# Substitutions in a minibinder against a Rhizobium acetyltransferase

The starting design is a 66-residue minibinder that rests two helices and their connecting loop against Rhizobium ribosomal-protein-alanine N-acetyltransferase.

Target: MSLRSPDIGDCDDFHGLLQIPEVTRFSDLPDAPKIAQARRSMKWMCEAYAKGKGCAWIIEDRMSGRVLGAIRFNRIDRHWKWAELGYEIHPSVWGTGLMTEAVKAVTKCGFDHFSLNRIEAWTLPGNTASDRVLEKAGFRYEGTLRQKAWFKDAFHDFRMFGCIAGQSI

Starting design: SSDSFEDAVAETLLYYGMRSDLSQFTTEELEIILRSLSELIKKTGSEEFAEYYERVRAEYLRRKRQ

Backbone model:
């Protein structure tokens, strides 16, 4: 498993990943999205850094070259020095510790190369696997924002996690 | 391991920067980019990163003169 820059040619693999119910179950990404929706997401990932909106990395299988997932700063506030981390990963990578290592590496990049003070993430209630990944990566649970977002025909609570520069452990 | 991912993440970020307009970076961010490029050039001898280094350095110095 390795990380690299996204390319628009990754769209078919990324679309296929998002067809897996477990990948989108605890996400604001649509379940089983159409190719056009996946293409818009891929275009955003390819352009986010240049537009100053965020940053994205593809997680690839070194053996096959297939897309296993993505990890992103969905939003960067360069003035207040914080970012929102998000990711999705193929179920075959679950329970291997590799997602935790990827989150640690991207988090360190945020502190070292974006000069951020804070990186945050949210999970939906019941996403205990993602909670565990974030905790192992040095994020601390900070509380639940009640009915923070509307998607998939429901309001959703956000369980908030934060990681502060120089306070890893 | 996390060292392998850290190197890949940092290298990806430098490739992103090479395709970006330098105007979107603060002077502090340009300085960080210069340090990161210097380390990578020492490790790899990359002419592509050395050329990028000189472009970033020129813009950094231009801002310092203003």
């Amino acid at each position: 498993m390795s990380l690299r820059s996204p390319d628009i040619g990754d769209c078919d693999d990324f679309h296929g990943l998002l067809q897996i119910p477990e990948v989108t179950r605890f996400s604001d990404l649509p379940d089983a999205p159409k190719i056009a929706q996946a293409r818009r997401s891929m275009k955003w990932m390819c352009e986010a850094y240049a537009k100053g909106k965020g940053c994205a990395w593809i997680i690839e299988d070194r053996m096959s070259g297939r897309v296993l997932g993505a990890i992103r700063f969905n939003r960067i506030d360069r003035h207040w020095k914080w970012a929102e981390l998000g990711y999705e990963i193929h179920p075959s990578v679950w329970g291997t510790g590799l997602m935790t290592e990827a989150v640690k590496a991207v988090t360190k990049c945020g502190f070292d190369h974006f000069s951020l003070n804070r990186i945050e993430a949210w999970t939906l209630p019941g996403n205990t696997a993602s909670d565990r990944v974030l905790e192992k990566a040095g994020f601390r649970y900070e509380g639940t924002l009640r009915q923070k977002a509307w998607f998939k025909d429901a309001f959703h609570d956000f369980r908030m996690f934060g990681c502060i520069a120089g306070q890893s452990i | 391991s996390s060292d392998s991912f850290e190197d890949a993440v940092a290298e990806t970020l430098l490739y992103y920067g090479m395709r970006s307009d330098l105007s979107q970076f603060t002077t502090e961010e340009l300085e960080i980019i210069l340090r990161s490029l210097s380390e990578l050039i020492k490790k790899t001898g990359s002419e592509e990163f050395a050329e990028y280094y000189e472009r970033v350095r020129a813009e950094y110095l231009r801002r310092k003169r203003q």

Binder helix 1 lies along a largely nonpolar target surface that includes L3, W57, A105 and C109. The loop meets target Y49 and A50, while helix 2 reaches target R78 and H113. All structures and effects on binding are computed estimates, not measurements. Each trial modifies the best design so far, called the reference, and every substituted residue belongs to the binder.

## 1. F25Y

Loop residue F25 rests against target Y49. With F25Y, predicted binding goes down. The variant has no reliable placement, but the added hydroxyl may be poorly accommodated at this aromatic contact.

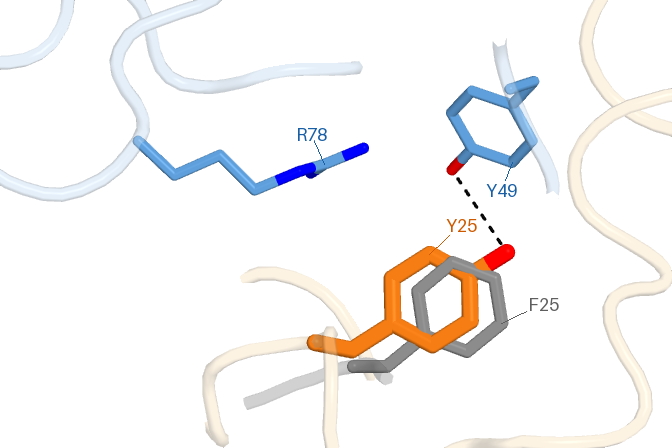
F25Y beside target Y49 and R78, with the old side chain gray, the new one orange and target residues blue. Dashes in these pictures mark polar contacts in a single prediction; a bond that most other predictions lack is treated as absent in the text.

## 2. E6D

E6, in helix 1, touches target A105 and K108. For E6D, modelled binding stays about where it was, and the reference stands. The new contacts are uncertain, though the full length of glutamate seems unnecessary.

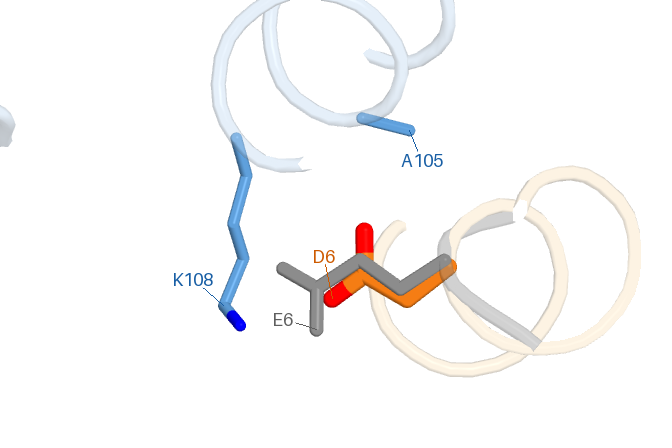
E6D with target A105 and K108.

## 3. V9D/T12S

In helix 1, V9 contacts target W57, A105, V106 and C109, and T12 meets target S5 and W57. Predicted affinity worsens with V9D/T12S. The pose is unresolved and neither change is isolated, but burying a charge among nonpolar residues is a plausible cost.

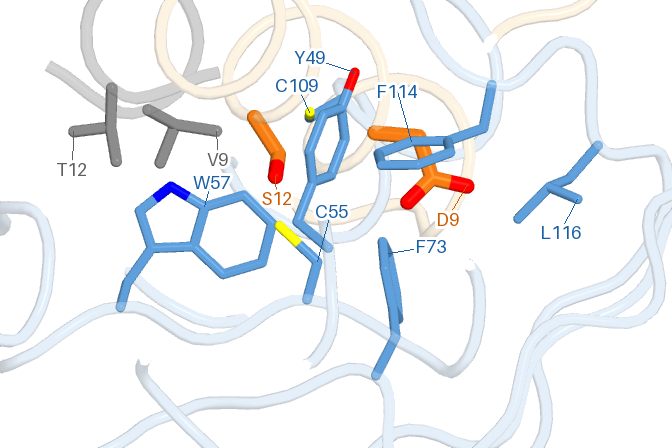
V9D/T12S laid onto the reference pose, near target W57, C109 and F114.

## 4. E29N

E29, in helix 2, forms a salt bridge with target R78. Introducing E29N gives roughly steady computed binding, and the reference is retained. Asparagine cannot be placed reliably, but since it is neutral, the salt bridge appears dispensable.

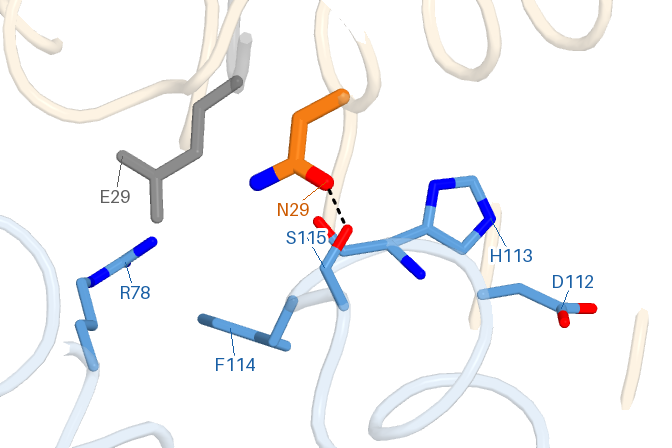
E29N near target R78, H113 and F114.

## 5. F5M

F5, in helix 1, lies among target M1, L3, L98, E101 and A102. With F5M in place, the target is predicted to be engaged about as well as by the reference, which keeps F5. Methionine trades target M1 and L98 for A105, and binder I32 loses contact with target H113. A flexible nonpolar chain apparently can replace the ring.

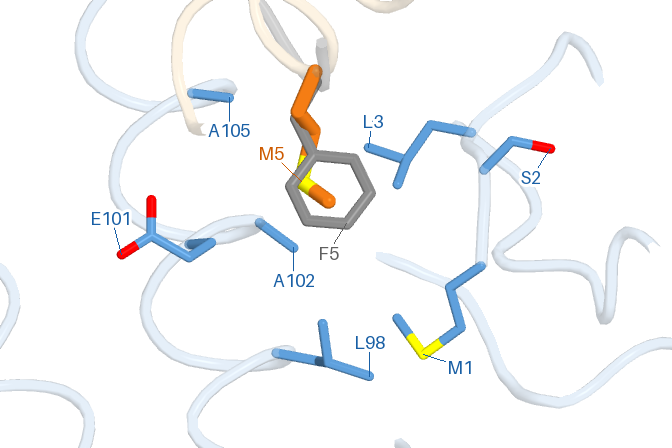
F5M among target M1, L3, L98, E101, A102 and A105.

## 6. E6V/Y16F

Along helix 1, E6 touches target A105 and K108, while Y16 contacts target P6, Y49 and C55 and hydrogen-bonds to the A56 backbone. Grafting E6V/Y16F onto the reference loosens its predicted grip. No dependable pose emerges. Losing the tyrosine hydroxyl is a likely cost, although E6V may contribute.

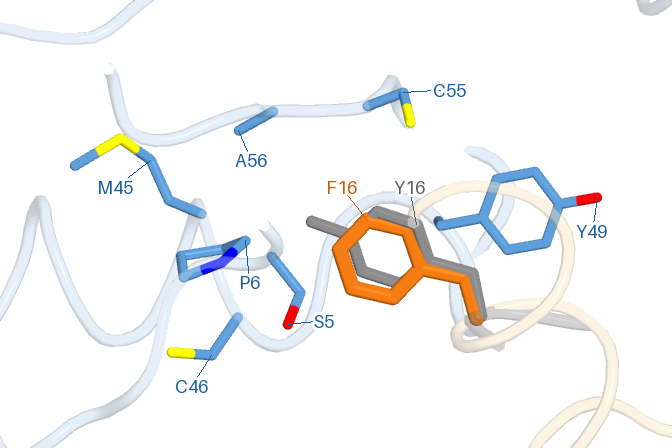
Y16F with target P6, Y49, C55 and A56.

## 7. E29Y

E29Y replaces the helix 2 partner of target R78 with an aromatic residue. Predicted binding essentially stays put, so E29 remains. The tyrosine's contacts are unclear, but the result again suggests that this charge pair matters little.

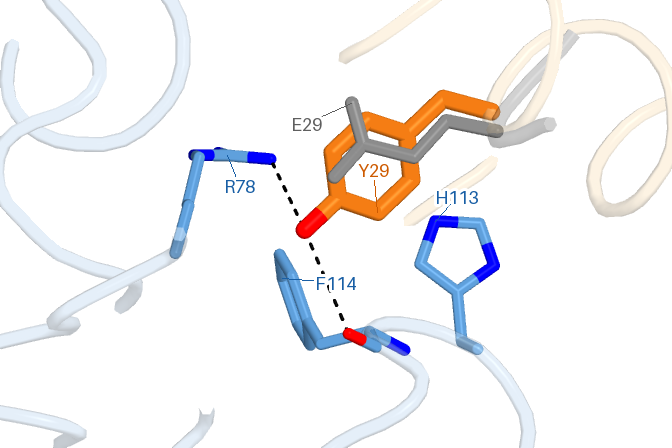
E29Y beside target R78, H113 and F114.

## 8. V9W/F25W

V9 faces the nonpolar patch around target W57 and C109, and F25 leans on target Y49. For V9W/F25W, modelled binding gets worse. The arrangement is uncertain, and either bulky indole could crowd its site.

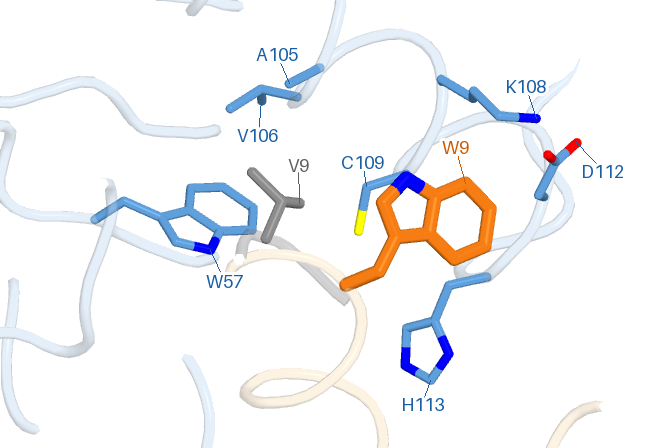
V9W among target W57, A105, V106 and C109.

## 9. A10E/E28R

A10, in helix 1, grazes target H113, while E28, in helix 2, has no persistent partner on the target. Computed affinity worsens with A10E/E28R. No trustworthy pose is available, and the original contacts do not explain the loss.

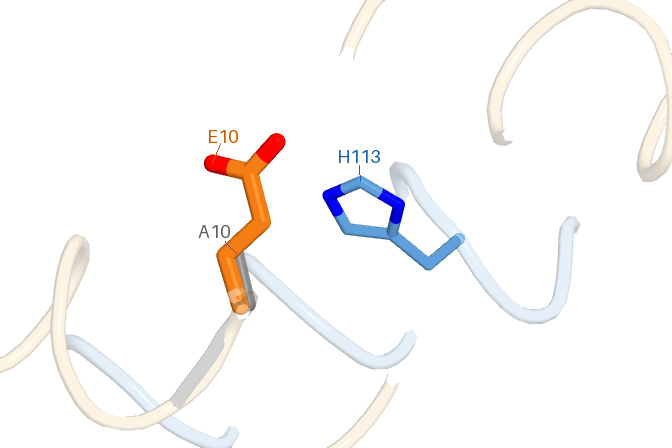
A10E next to target H113.

## 10. A8I

A8, in helix 1, sits against target L3. Introducing A8I gives looser predicted binding. Its contacts are unresolved, but the larger, branched side chain may not fit where a methyl group does.

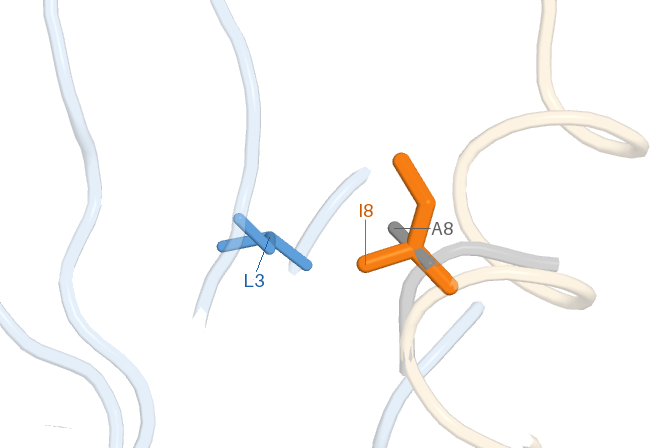
A8I next to target L3.

## 11. A8I/Q24Y

A8 adjoins target L3, and loop residue Q24 hydrogen-bonds to the backbone of target A50. With A8I/Q24Y in place, modelled engagement is worse than for the reference. The pose is doubtful. Because A8I is unfavorable alone, the result says little about tyrosine at position 24.

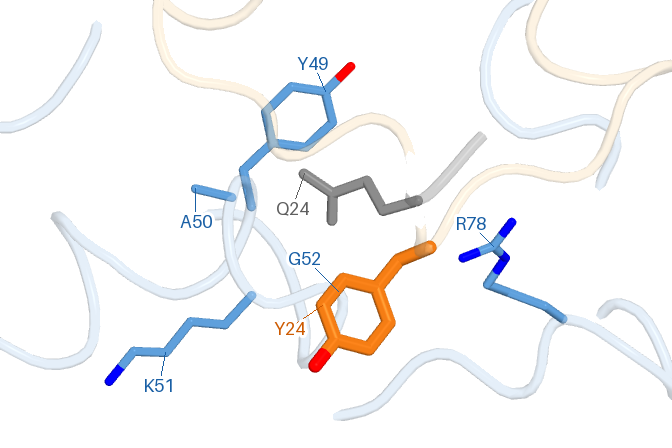
Q24Y near target Y49, A50 and R78.

## 12. S2N

S2, in helix 1, hydrogen-bonds through its backbone to target E101. Grafting on S2N leaves the predicted grip about unchanged, and the starting design remains the reference. The new geometry is uncertain, but a backbone bond plausibly depends little on the side chain.

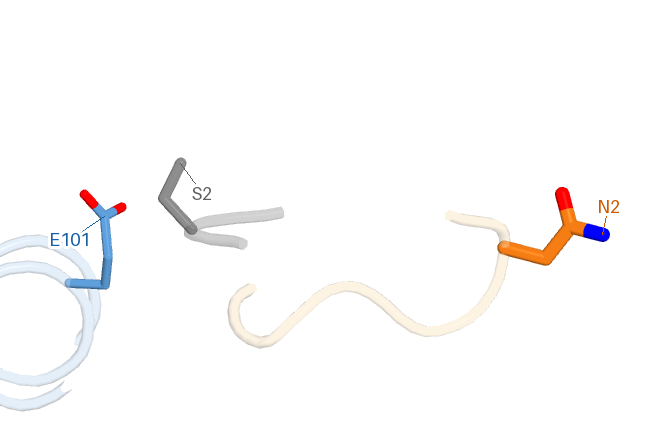
S2N laid onto the reference pose, beside target E101.

## 13. L40Q

L40, in helix 2, makes no lasting contact with the target. With L40Q, predicted binding goes up, and this variant becomes the reference. Glutamine also lacks a consistent target partner, and the hydrogen bond from binder S36 to target H113 is lost. The contacts do not account for the gain.

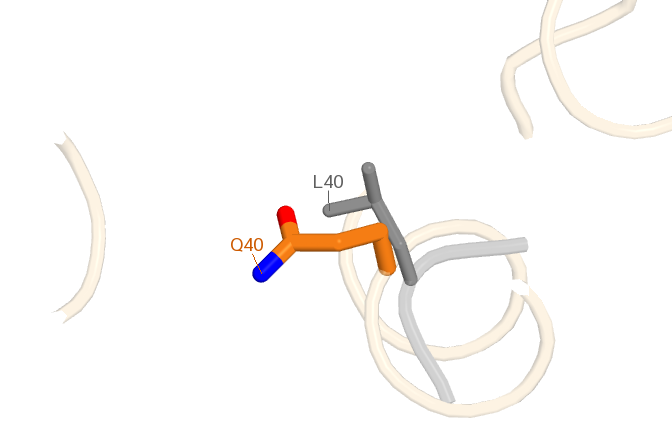
L40Q, with no target residue close enough to draw.

## 14. E28Q

E28, in helix 2, does not consistently reach the target. For E28Q, computed binding stays near where it was, and the substitution is not kept. Glutamine is similarly unengaged, which probably explains why removing the charge has little effect.

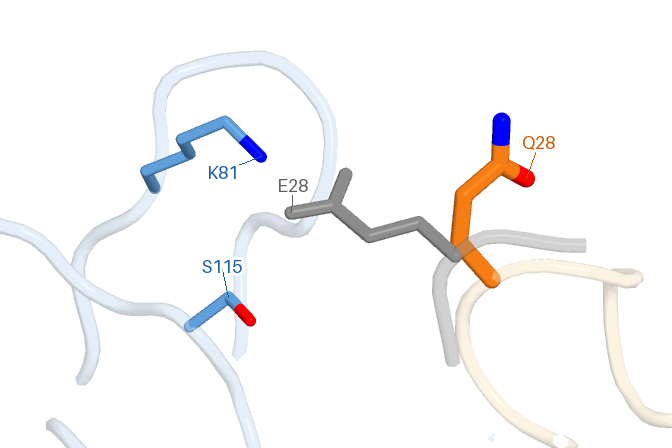
E28Q with target K81 and S115.

## 15. T12L/Y16V

In the reference, T12 touches target R4, S5 and W57. Y16 lies against target P6, Y49 and C55 and bonds to the A56 backbone. Predicted affinity worsens sharply with T12L/Y16V. The variant cannot be positioned with confidence. Valine lacks both ring and hydroxyl, and leucine may crowd target W57, so either change could be responsible.

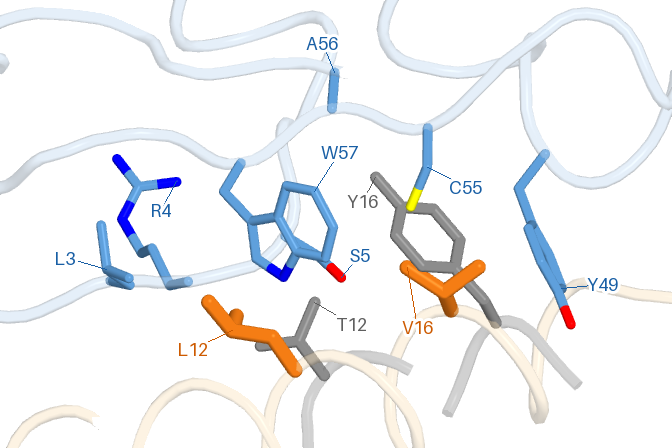
T12L/Y16V near target S5, Y49, C55, A56 and W57.

## 16. A10L/Q24M

A10 only brushes target H113, and in this reference loop residue Q24 makes marginal contact with target Y49 and A50. Introducing A10L/Q24M gives tighter predicted binding, and both substitutions are carried forward. L10 rests against target H113, while M24 contacts target Y49 and hydrogen-bonds through its backbone to target R78. Binder S36 also settles against target H113 and regains its hydrogen bond. Fuller nonpolar coverage of the target's rings probably helps, although neither substitution can be credited alone.

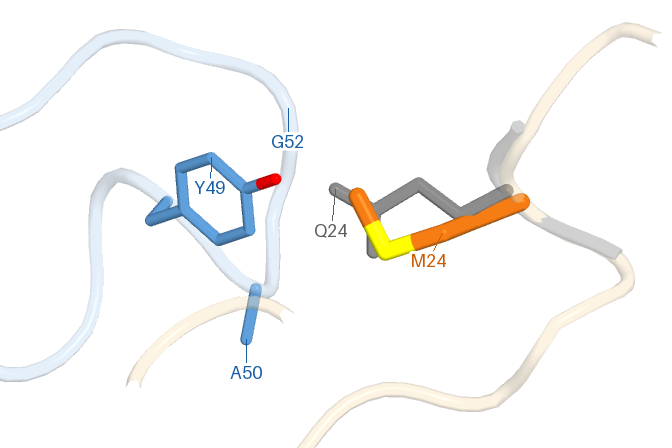
Q24M beside target Y49, A50 and G52.

## 17. G17Q

G17, in helix 1, scarcely reaches target Y49. With G17Q in place, the target is predicted to be engaged better, making this the new reference. Q17 both lies against target Y49 and hydrogen-bonds to it. These contacts likely underlie the gain, and replacing glycine may also steady the helix.

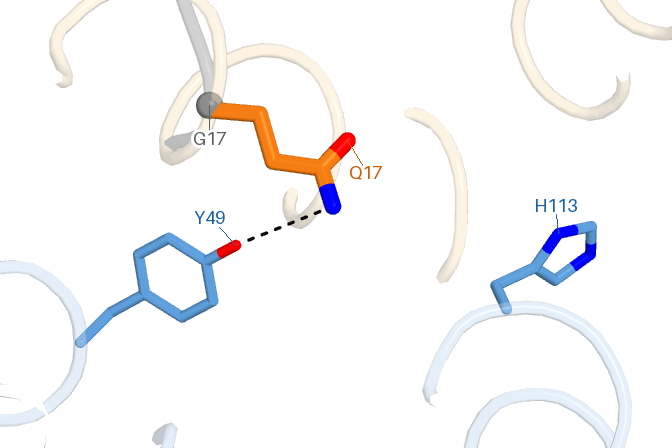
G17Q with target Y49 and H113.

## 18. V9A

V9 now contacts target L3, W57, A105, V106 and C109, with a hydrogen bond from its backbone to W57. Grafting V9A onto the reference leaves its modelled grip much the same, and valine is retained. Alanine keeps that bond and the contacts with target W57 and C109, while binder F5 gains contact with target S2. A small nonpolar side chain appears sufficient.

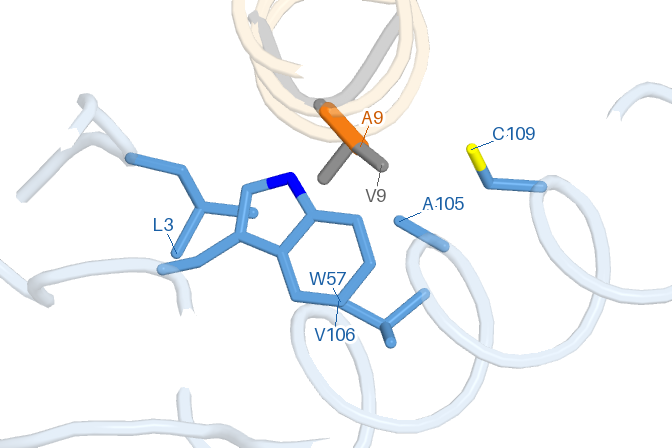
V9A among target L3, W57, A105, V106 and C109.

## The best design and what the target favors

The best design carries A10L/G17Q/Q24M/L40Q. Its interface is modelled with confidence, and it is predicted to bind far better than the starting design.

Final design: SSDSFEDAVLETLLYYQMRSDLSMFTTEELEIILRSLSEQIKKTGSEEFAEYYERVRAEYLRRKRQ

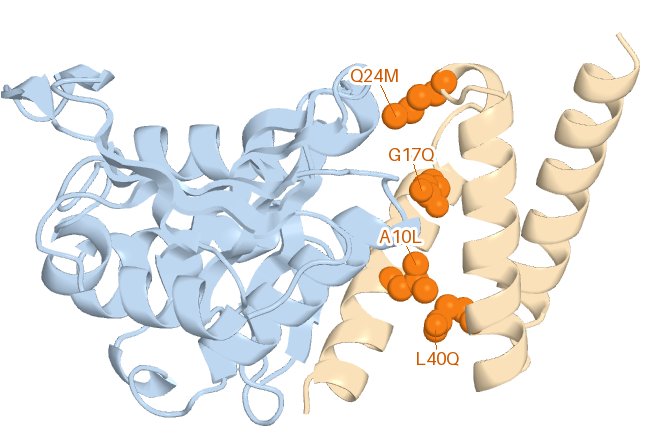
The final complex, with the target pale blue, the binder pale orange and side chains that differ from the start as orange spheres.

The predictions favor a largely nonpolar face on binder helix 1: phenylalanine or methionine at position 5, alanine at 8, and valine or alanine at 9, facing target W57. Binder T12 and Y16 appear worth keeping, although each is changed only in pairs.

Around target Y49, the favored arrangement combines binder L13, Y16, M24 and F25 with a hydrogen-bonding glutamine at 17. Target H113 is met by binder L10, I32 and S36. Glutamine is preferred to leucine at binder position 40 for unclear reasons. Positions 2, 6 and 28 tolerate conservative changes, and position 29 does not seem to need its charge.

The predictions disfavor isoleucine at binder position 8 and tyrosine at 25. Less directly, paired substitutions argue against an acidic or very bulky residue at 9 and against removing the hydroxyl or ring at 16.